# Nanobody variants against a YozE SAM-like protein

The target was a YozE SAM-like domain-containing protein from Bacillaceae. Its binding site was mostly helical and rich in acidic side chains, with hydrophobic residues among them.

Target sequence: MVTKNGSKLSKTYFKSYMQLVMSSREFSLDEARAYAFAEIFQNDETTNGPASFEQFELAYEEMVAEQDLSN

Starting nanobody: QVQLQESGGGLVQPGGSLRLSCAASGFTLSSYNDYWVRQAPEKGLEWVSVIRWYGGRKLYADSVKGRFTVSRDNAKNTLYLQMNSLKPEDAAQYYCAKRLQISYGRYTMVRGQGTQVTVSS

Co-folded model of the target and the binder:
């Protein structure tokens, strides 16, 4: 996978990816995270470098707060 | 049932510091991650930080990175948020929350009542 910065995928990219997975597959957020981690990172947090994994983590945690704490 | 109580809020000048505490009481089913979130008047909840149960990894929102530090004292069952270099934009009701595992792949959230942080000169 080619990164937009050559070494880092953005938080915005990951949020959009997981949102699409949730809507298209009717997945929960946690199911979408698992799907994204398998597809983008091959279940290995080092696959796209630590900066990209950190952005993935930030995207997920923002989405958790938006979904679970806003109700 | 887990109950959470935040404390340590108050009035502080821009550039000042506060330390928030979140005391947990009661028995948990299974702890997963500990959160700080905040809400300014007429705004939605904003995620601030998390400390993960496994490995203790700490993550911060970009708006607070480098200024806020989350920590946990497991012996006291207490979560902390050290807030330095406070800005007017940080004024909000601050909540701690725990994401608890009900069963494999299923979670619930418990949130405290919040503590108010006001930043003014």
């Amino acid at each position: 996978m080619v990164t937009k910065n050559g070494s880092k995928l953005s938080k915005t990219y990951f949020k959009s990816y997981m949102q699409l997975v949730m809507s298209s597959r009717e997945f929960s957020l946690d199911e979408a995270r698992a799907y994204a981690f398998a597809e983008i990172f091959q279940n290995d947090e080092t696959t796209n470098g630590p900066a990209s994994f950190e952005q993935f983590e930030l995207a997920y945690e923002e989405m958790v707060a938006e979904q679970d704490l806003s109700n | 049932q887990v109950q959470l109580q935040e404390s340590g809020g108050g009035l502080v000048q821009p550039g000042g510091s506060l330390r928030l505490s979140c005391a947990a009481s009661g028995f948990t089913l299974s702890s997963y991650n500990d959160y700080w979130v905040r809400q300014a008047p007429e705004k939605g909840l904003e995620w601030v930080s998390v400390i993960r149960w496994y490995g203790g990894r700490k993550l911060y929102a970009d708006s607070v990175k480098g200024r806020f530090t989350v920590s946990r004292d497991n012996a006291k069952n207490t979560l902390y948020l050290q807030m330095n270099s406070l800005k007017p934009e940080d004024a909000a009701q601050y909540y701690c929350a725990k994401r608890l595992q009900i069963s494999y792949g299923r979670y619930t959230m418990v949130r405290g009542q919040g503590t108010q942080v006001t930043v003014s000169s």

All structures and all gains or losses in binding came from computation, and none was checked by experiment. Residues are numbered sequentially along each chain, without an antibody numbering scheme.

In the starting model, the binder's Arg52, Arg57, Lys65 and Arg99 paired with target carboxylates. Its Trp47 lay across the target's Leu58, Glu61, Glu62 and Ala65, while framework and CDR3 side chains gathered around target Leu69. Each step made swaps in the template, the best binder so far, and was compared with it.

## Step 1: p.Val50Tyr and p.Leu59Arg

The calculation disfavored p.Val50Tyr with p.Leu59Arg. In the template's CDR2, Val50 rested against target Glu61 and Leu59 against target Glu57. The variant could not be placed reliably, so its contacts were unknown. Arginine might seem suited to this acidic patch, but both swaps added bulk and either may have crowded it.

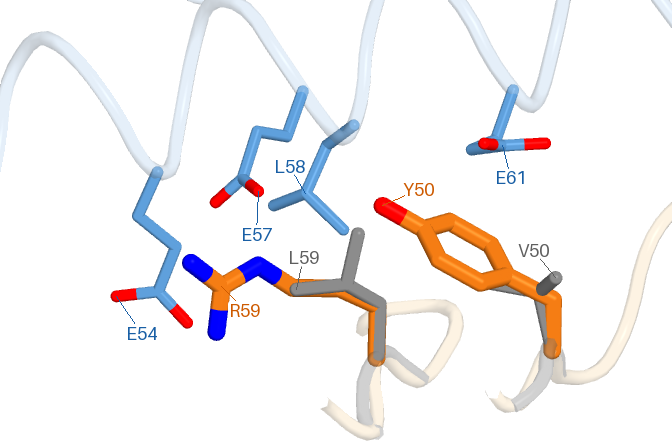
Swaps p.Leu59Arg and p.Val50Tyr laid onto the template's pose, with old side chains gray, new ones orange, and target Glu54, Glu57, Leu58 and Glu61 blue. The close-ups each come from a single predicted structure, whose polar contacts are dashed; only those that persist from model to model count as bonds in the text.

## Step 2: p.Asn33Asp and p.Ala97Tyr

Predicted binding was weaker with p.Asn33Asp and p.Ala97Tyr. Asn33 in CDR1 had grazed target Glu61, and Ala97 in CDR3 had touched target Leu69. No dependable model emerged. Aspartate may have repelled the glutamate, or tyrosine may have overfilled the space beside the leucine.

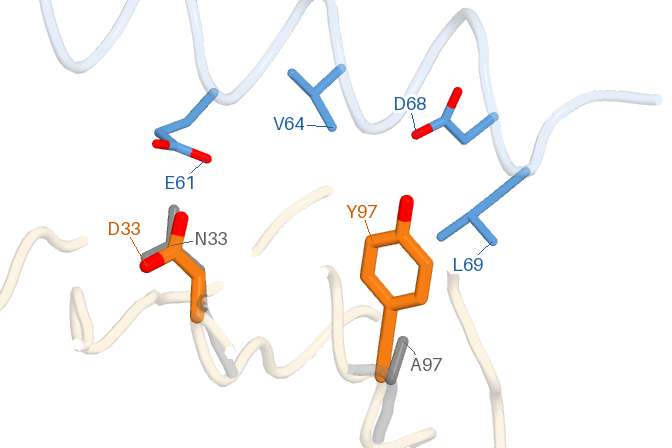
Swaps p.Ala97Tyr and p.Asn33Asp with target Glu61, Val64, Asp68 and Leu69.

## Step 3: p.Leu59Tyr and p.Met109Tyr

Together, p.Leu59Tyr and p.Met109Tyr weakened predicted binding. Leu59 had met target Glu57, while Met109 in CDR3 had leaned on target Asp68 and Leu69. Rigid rings may have fitted less well than these more adaptable side chains, though the variant's placement was uncertain.

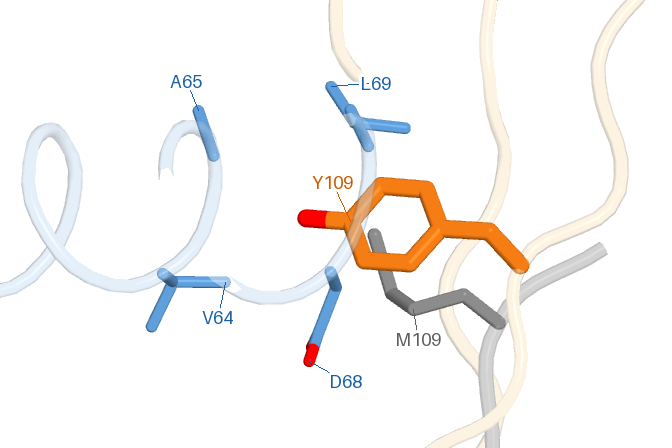
Swap p.Met109Tyr with target Val64, Ala65, Asp68 and Leu69.

## Step 4: p.Tyr104Asn and p.Arg106Lys

The pair p.Tyr104Asn and p.Arg106Lys was favored by the calculation and entered the template. It removed an aromatic ring from CDR3 while keeping a positive charge. Neither position had a steady target contact before or after, so contacts did not explain the gain.

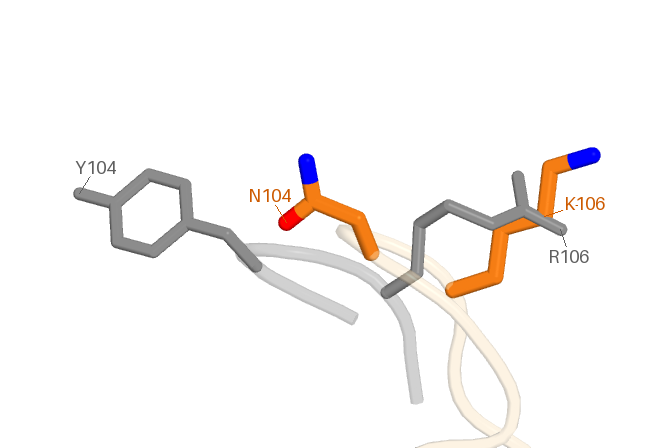
Swaps p.Tyr104Asn and p.Arg106Lys, with no target residue near enough to draw.

## Step 5: p.Ser103Gly

Predicted binding was essentially unchanged by p.Ser103Gly, and the template kept serine. Neither residue at this CDR3 position engaged the target consistently, which suggested that the hydroxyl contributed little.

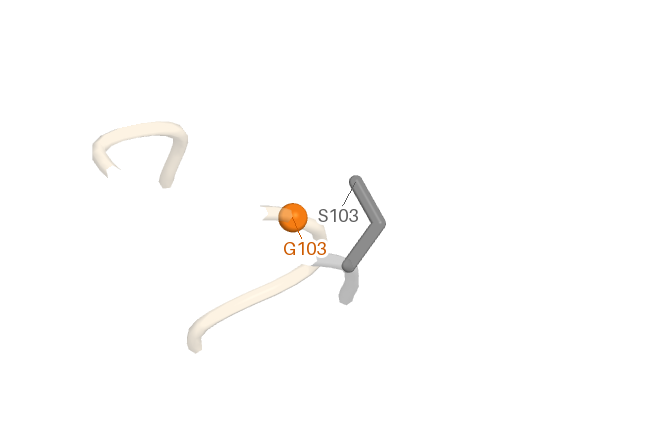
Swap p.Ser103Gly, with no target residue in drawing range.

## Step 6: p.Arg52Asn and p.Ala97Met

The calculation strongly disfavored p.Arg52Asn with p.Ala97Met. Arg52 in CDR2 had formed salt bridges to target Glu57 and Glu61, which a short, neutral asparagine could not reproduce. Methionine also needed more room than Ala97 beside target Leu69. The variant lacked a reliable pose, and either swap could have been responsible.

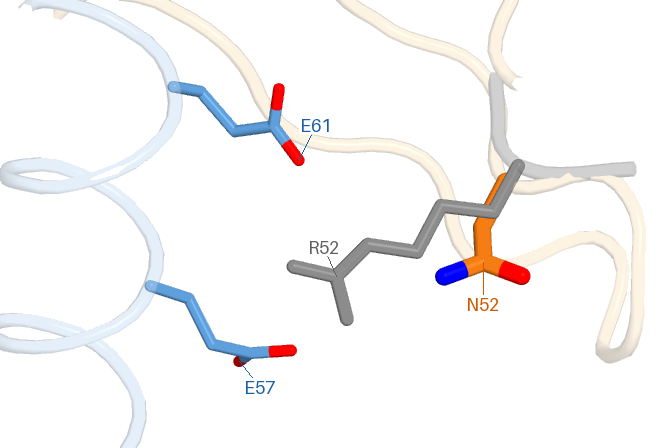
Swap p.Arg52Asn laid onto the template's pose, with target Glu57 and Glu61.

## Step 7: p.Tyr35His and p.Arg57Met

With p.Tyr35His and p.Arg57Met, predicted binding was far weaker. Tyr35 in CDR1 had hydrogen-bonded to target Glu61 and pressed against it and Val64. Arg57 in CDR2 had formed a salt bridge to target Glu57. The new contacts were unresolved, but methionine removed a complementary charge, and histidine may have been too short to replace the tyrosine hydroxyl.

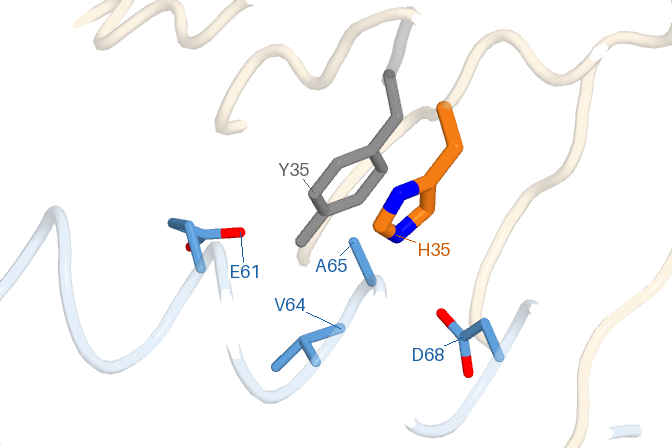
Swap p.Tyr35His with target Glu61, Val64, Ala65 and Asp68.

## Step 8: p.Leu59Tyr

On its own, p.Leu59Tyr was disfavored by the calculation, so it could have contributed to the loss in step 3. Although the tyrosine variant was not placed with confidence, the result suggested that leucine's smaller side chain fitted better against target Glu57.

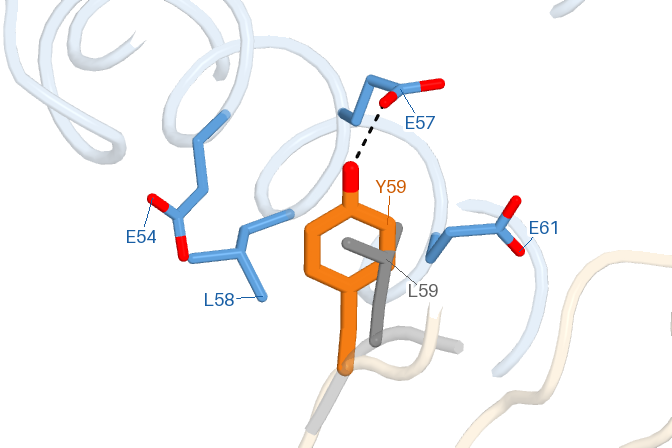
Swap p.Leu59Tyr with target Glu54, Glu57, Leu58 and Glu61.

## Step 9: p.Leu59Tyr and p.Gln101Arg

Combining p.Leu59Tyr with p.Gln101Arg gave weaker predicted binding. Gln101 in CDR3 had no stable target partner in this template, and the variant's geometry was uncertain. The extra positive charge apparently did not make up for replacing the leucine beside target Glu57.

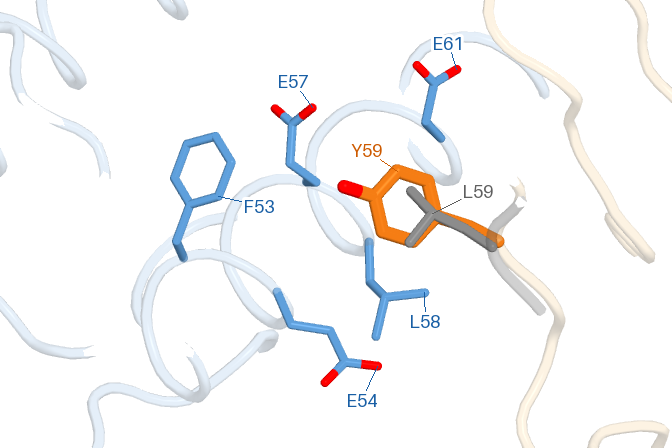
Swap p.Leu59Tyr with target Phe53, Glu54, Glu57, Leu58 and Glu61.

## Step 10: p.Tyr35His and p.Met109Lys

The swaps p.Tyr35His and p.Met109Lys were heavily disfavored by the calculation. They removed the tyrosine bonded to target Glu61 and put a charge where methionine had touched target Asp68 and Leu69. Lysine could in principle pair with the aspartate, but burying it beside the leucine may have been costly. No trustworthy pose was available, and the two effects could not be separated.

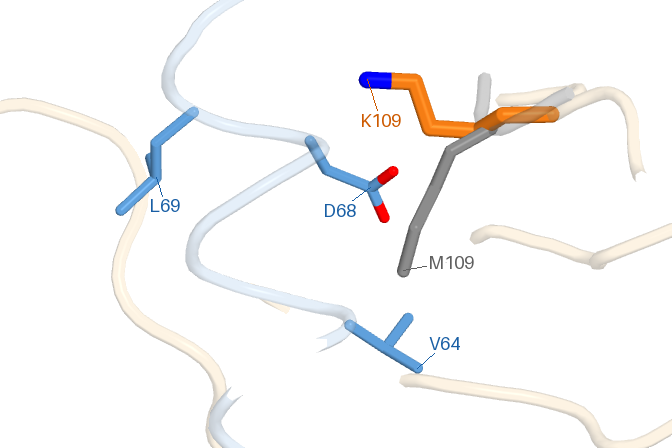
Swap p.Met109Lys with target Val64, Asp68 and Leu69.

## Step 11: p.Val50Ile

The single swap p.Val50Ile made predicted binding far weaker. Val50 had sat against target Glu61, which also bonded to the binder's Tyr35 and Arg52. The variant gave no convincing pose, but so large a penalty for one methylene group suggested a tight space, consistent with the tyrosine tried in step 1.

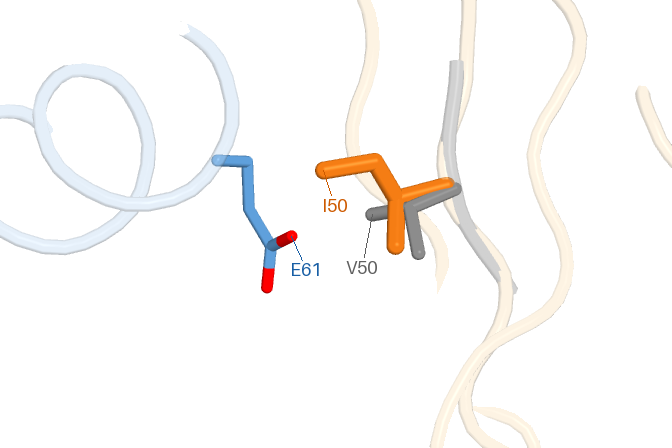
Swap p.Val50Ile laid onto the template's pose, with target Glu61.

## Step 12: p.Leu29Ser

Predicted binding was far stronger with p.Leu29Ser, which was carried forward. Neither leucine nor the small, polar serine made a lasting target contact from this CDR1 position, but the interface shifted elsewhere. Binder Tyr35 reached target Leu69, binder Leu45 met target Ser70, and binder Asp62 formed a salt bridge with target Lys11.

Meanwhile, the binder's Val37 and Arg111 lost their packing against target Leu69, and its Met109 left target Asp68. The effect was presumably indirect, perhaps through a change in CDR1 shape that altered how the nanobody sat.

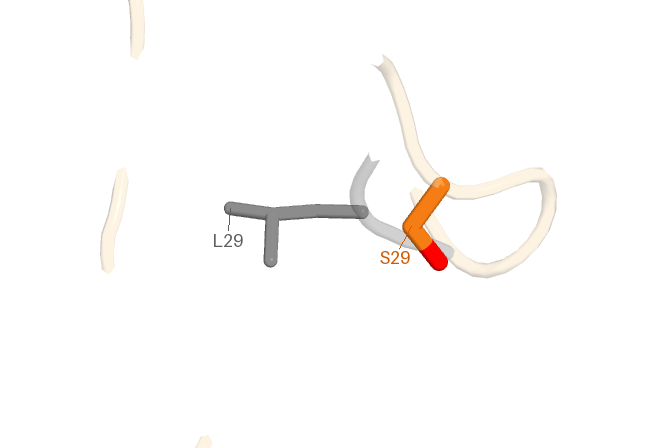
Swap p.Leu29Ser, with no target residue close enough to show.

## Step 13: p.Arg52Ser and p.Leu59Tyr

Pairing p.Arg52Ser with p.Leu59Tyr greatly weakened predicted binding. Both original residues had touched target Glu57, and Arg52 had also bridged to target Glu61. The complex was not modelled confidently. Tyrosine had already been disfavored alone, and losing arginine's salt bridges probably added to the cost.

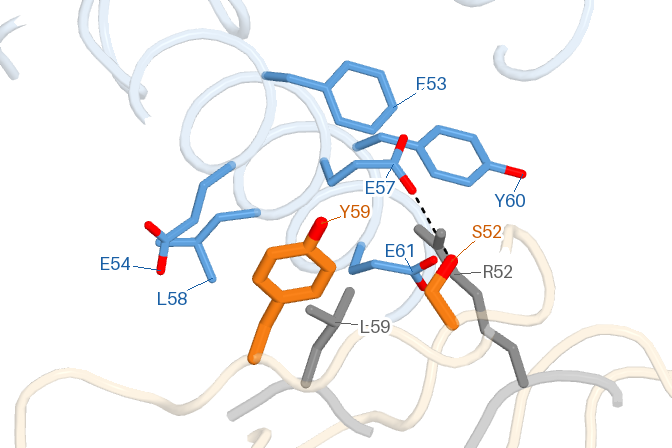
Swaps p.Leu59Tyr and p.Arg52Ser with target residues including Glu54, Glu57, Leu58 and Glu61.

## Step 14: p.Arg99Lys and p.Gly105Ser

The calculation strongly disfavored p.Arg99Lys with p.Gly105Ser. In CDR3, Arg99 had formed salt bridges to target Asp30 and Asp68, hydrogen-bonded to target Tyr60, and lain against target Val64 and Leu69. Lysine kept only the links to Asp30 and Tyr60. Ser105 lost glycine's faint contact with target Ser28 and Glu31.

Packing also disappeared between the binder's Tyr35, Leu45 and Trp47 and the target's Leu69, Ser70 and Ala65, respectively. Arginine's broad guanidinium group probably spanned partners that lysine's single amine could not, although the serine may have shared the blame.

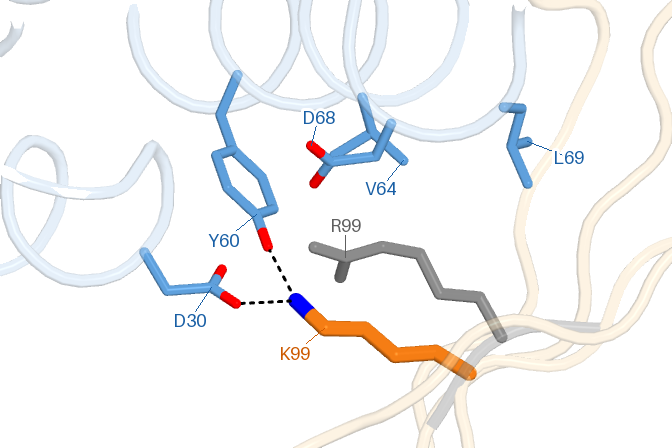
Swap p.Arg99Lys with target Asp30, Tyr60, Val64, Asp68 and Leu69.

## Step 15: p.Arg52Asp and p.Arg99Val

Far weaker predicted binding followed p.Arg52Asp and p.Arg99Val. Arg52 had paired with target Glu57 and Glu61, and Arg99 with target Asp30 and Asp68. The new arrangement was uncertain, but aspartate likely faced repulsion from the glutamates, and valine offered neither charge nor reach.

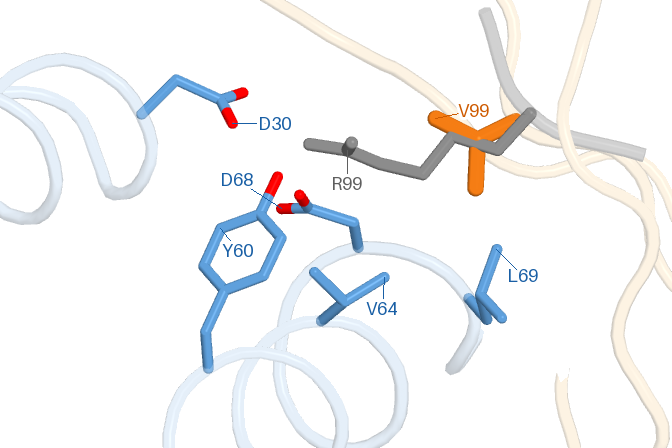
Swap p.Arg99Val laid onto the template's pose, with target Asp30, Tyr60, Val64, Asp68 and Leu69.

## Step 16: p.Gln101Arg and p.Asn104Arg

The swaps p.Gln101Arg and p.Asn104Arg were disfavored by the calculation. In this template, Gln101 rested on target Asp30 and Asn104 brushed target Glu31, yet neither arginine found a steady partner. Binder Tyr107 moved its hydrogen bond and packing from target Asp68 to Asp30. Binder Met109 regained target Asp68, while binder Arg99 lost target Leu69. Positive charge near acidic residues was apparently not enough without suitable geometry.

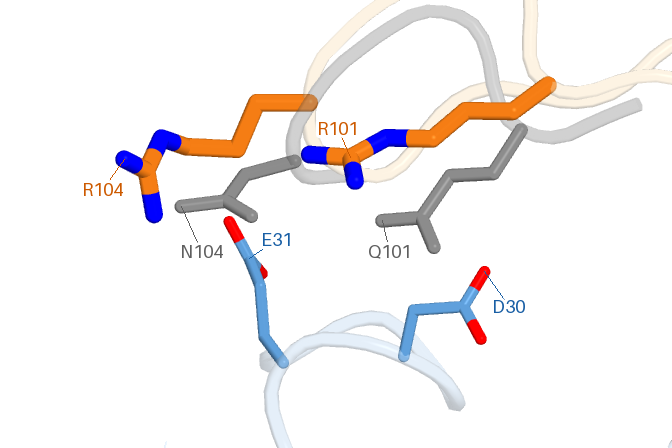
Swaps p.Gln101Arg and p.Asn104Arg with target Asp30 and Glu31.

## Step 17: p.Ser31Asp and p.Gly105Asn

With p.Ser31Asp and p.Gly105Asn, predicted binding was stronger, and both joined the template. Position 31 in CDR1 had no steady target contact in either form. Asn105 settled against target Glu31, which glycine had only skimmed. Neighboring binder Asn104 gained a backbone hydrogen bond to target Ser28 and a backbone-to-backbone one with target Glu31. A better-seated CDR3 was a plausible cause, but neither swap was tested alone.

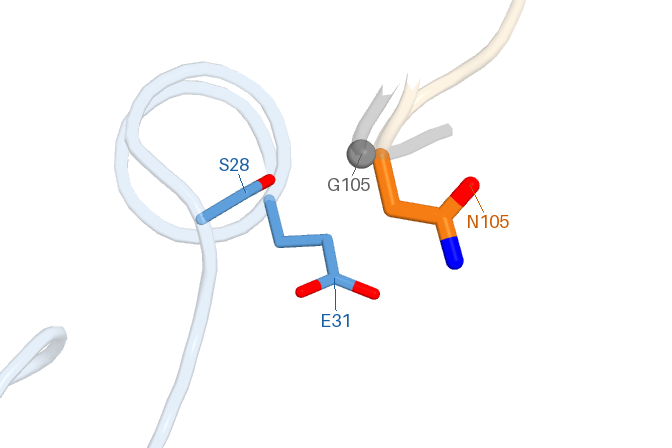
Swap p.Gly105Asn with target Ser28 and Glu31.

## The combined swaps and what the predictions favored

The best design came from step 17 and carried p.Leu29Ser, p.Ser31Asp, p.Tyr104Asn, p.Gly105Asn and p.Arg106Lys. Its interface was modelled with confidence, and its predicted binding was far stronger than that of the starting nanobody.

Final sequence: QVQLQESGGGLVQPGGSLRLSCAASGFTSSDYNDYWVRQAPEKGLEWVSVIRWYGGRKLYADSVKGRFTVSRDNAKNTLYLQMNSLKPEDAAQYYCAKRLQISNNKYTMVRGQGTQVTVSS

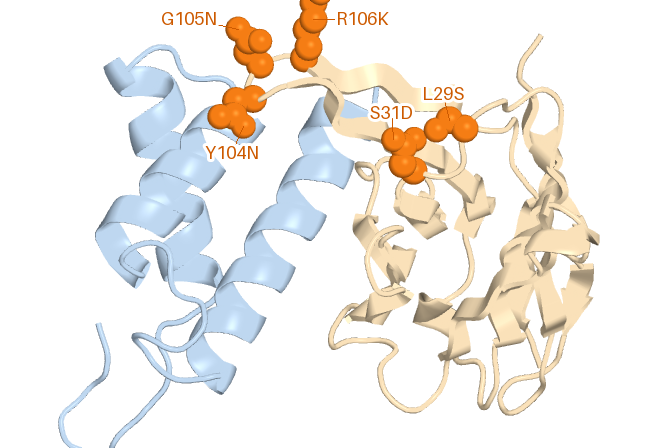
The whole final complex, with the target pale blue, the binder pale orange, and side chains that differ from the start as orange spheres.

The predictions favored a binder with arginines placed to span pairs of target carboxylates: Arg52 for Glu57 and Glu61, and Arg99 for Asp30 and Asp68. The binder's Arg57, Asp62 and Lys65 supplied further salt bridges. Its aromatic Tyr35 and Trp47 covered the helix around target Glu61, while its nonpolar Leu45, Ala97 and Met109 surrounded target Leu69. Serine was preferred to leucine at binder position 29, outside the interface, and asparagines at 104 and 105 suited the edge near target Glu31.

The clearest thing to avoid was extra bulk at binder Val50 or Leu59, where single swaps weakened predicted binding. Paired swaps also argued, less directly, against replacing the binder's Tyr35, Met109 or salt-bridging arginines (even with lysine at 99), enlarging Ala97, or adding arginines to CDR3 merely because the target was acidic.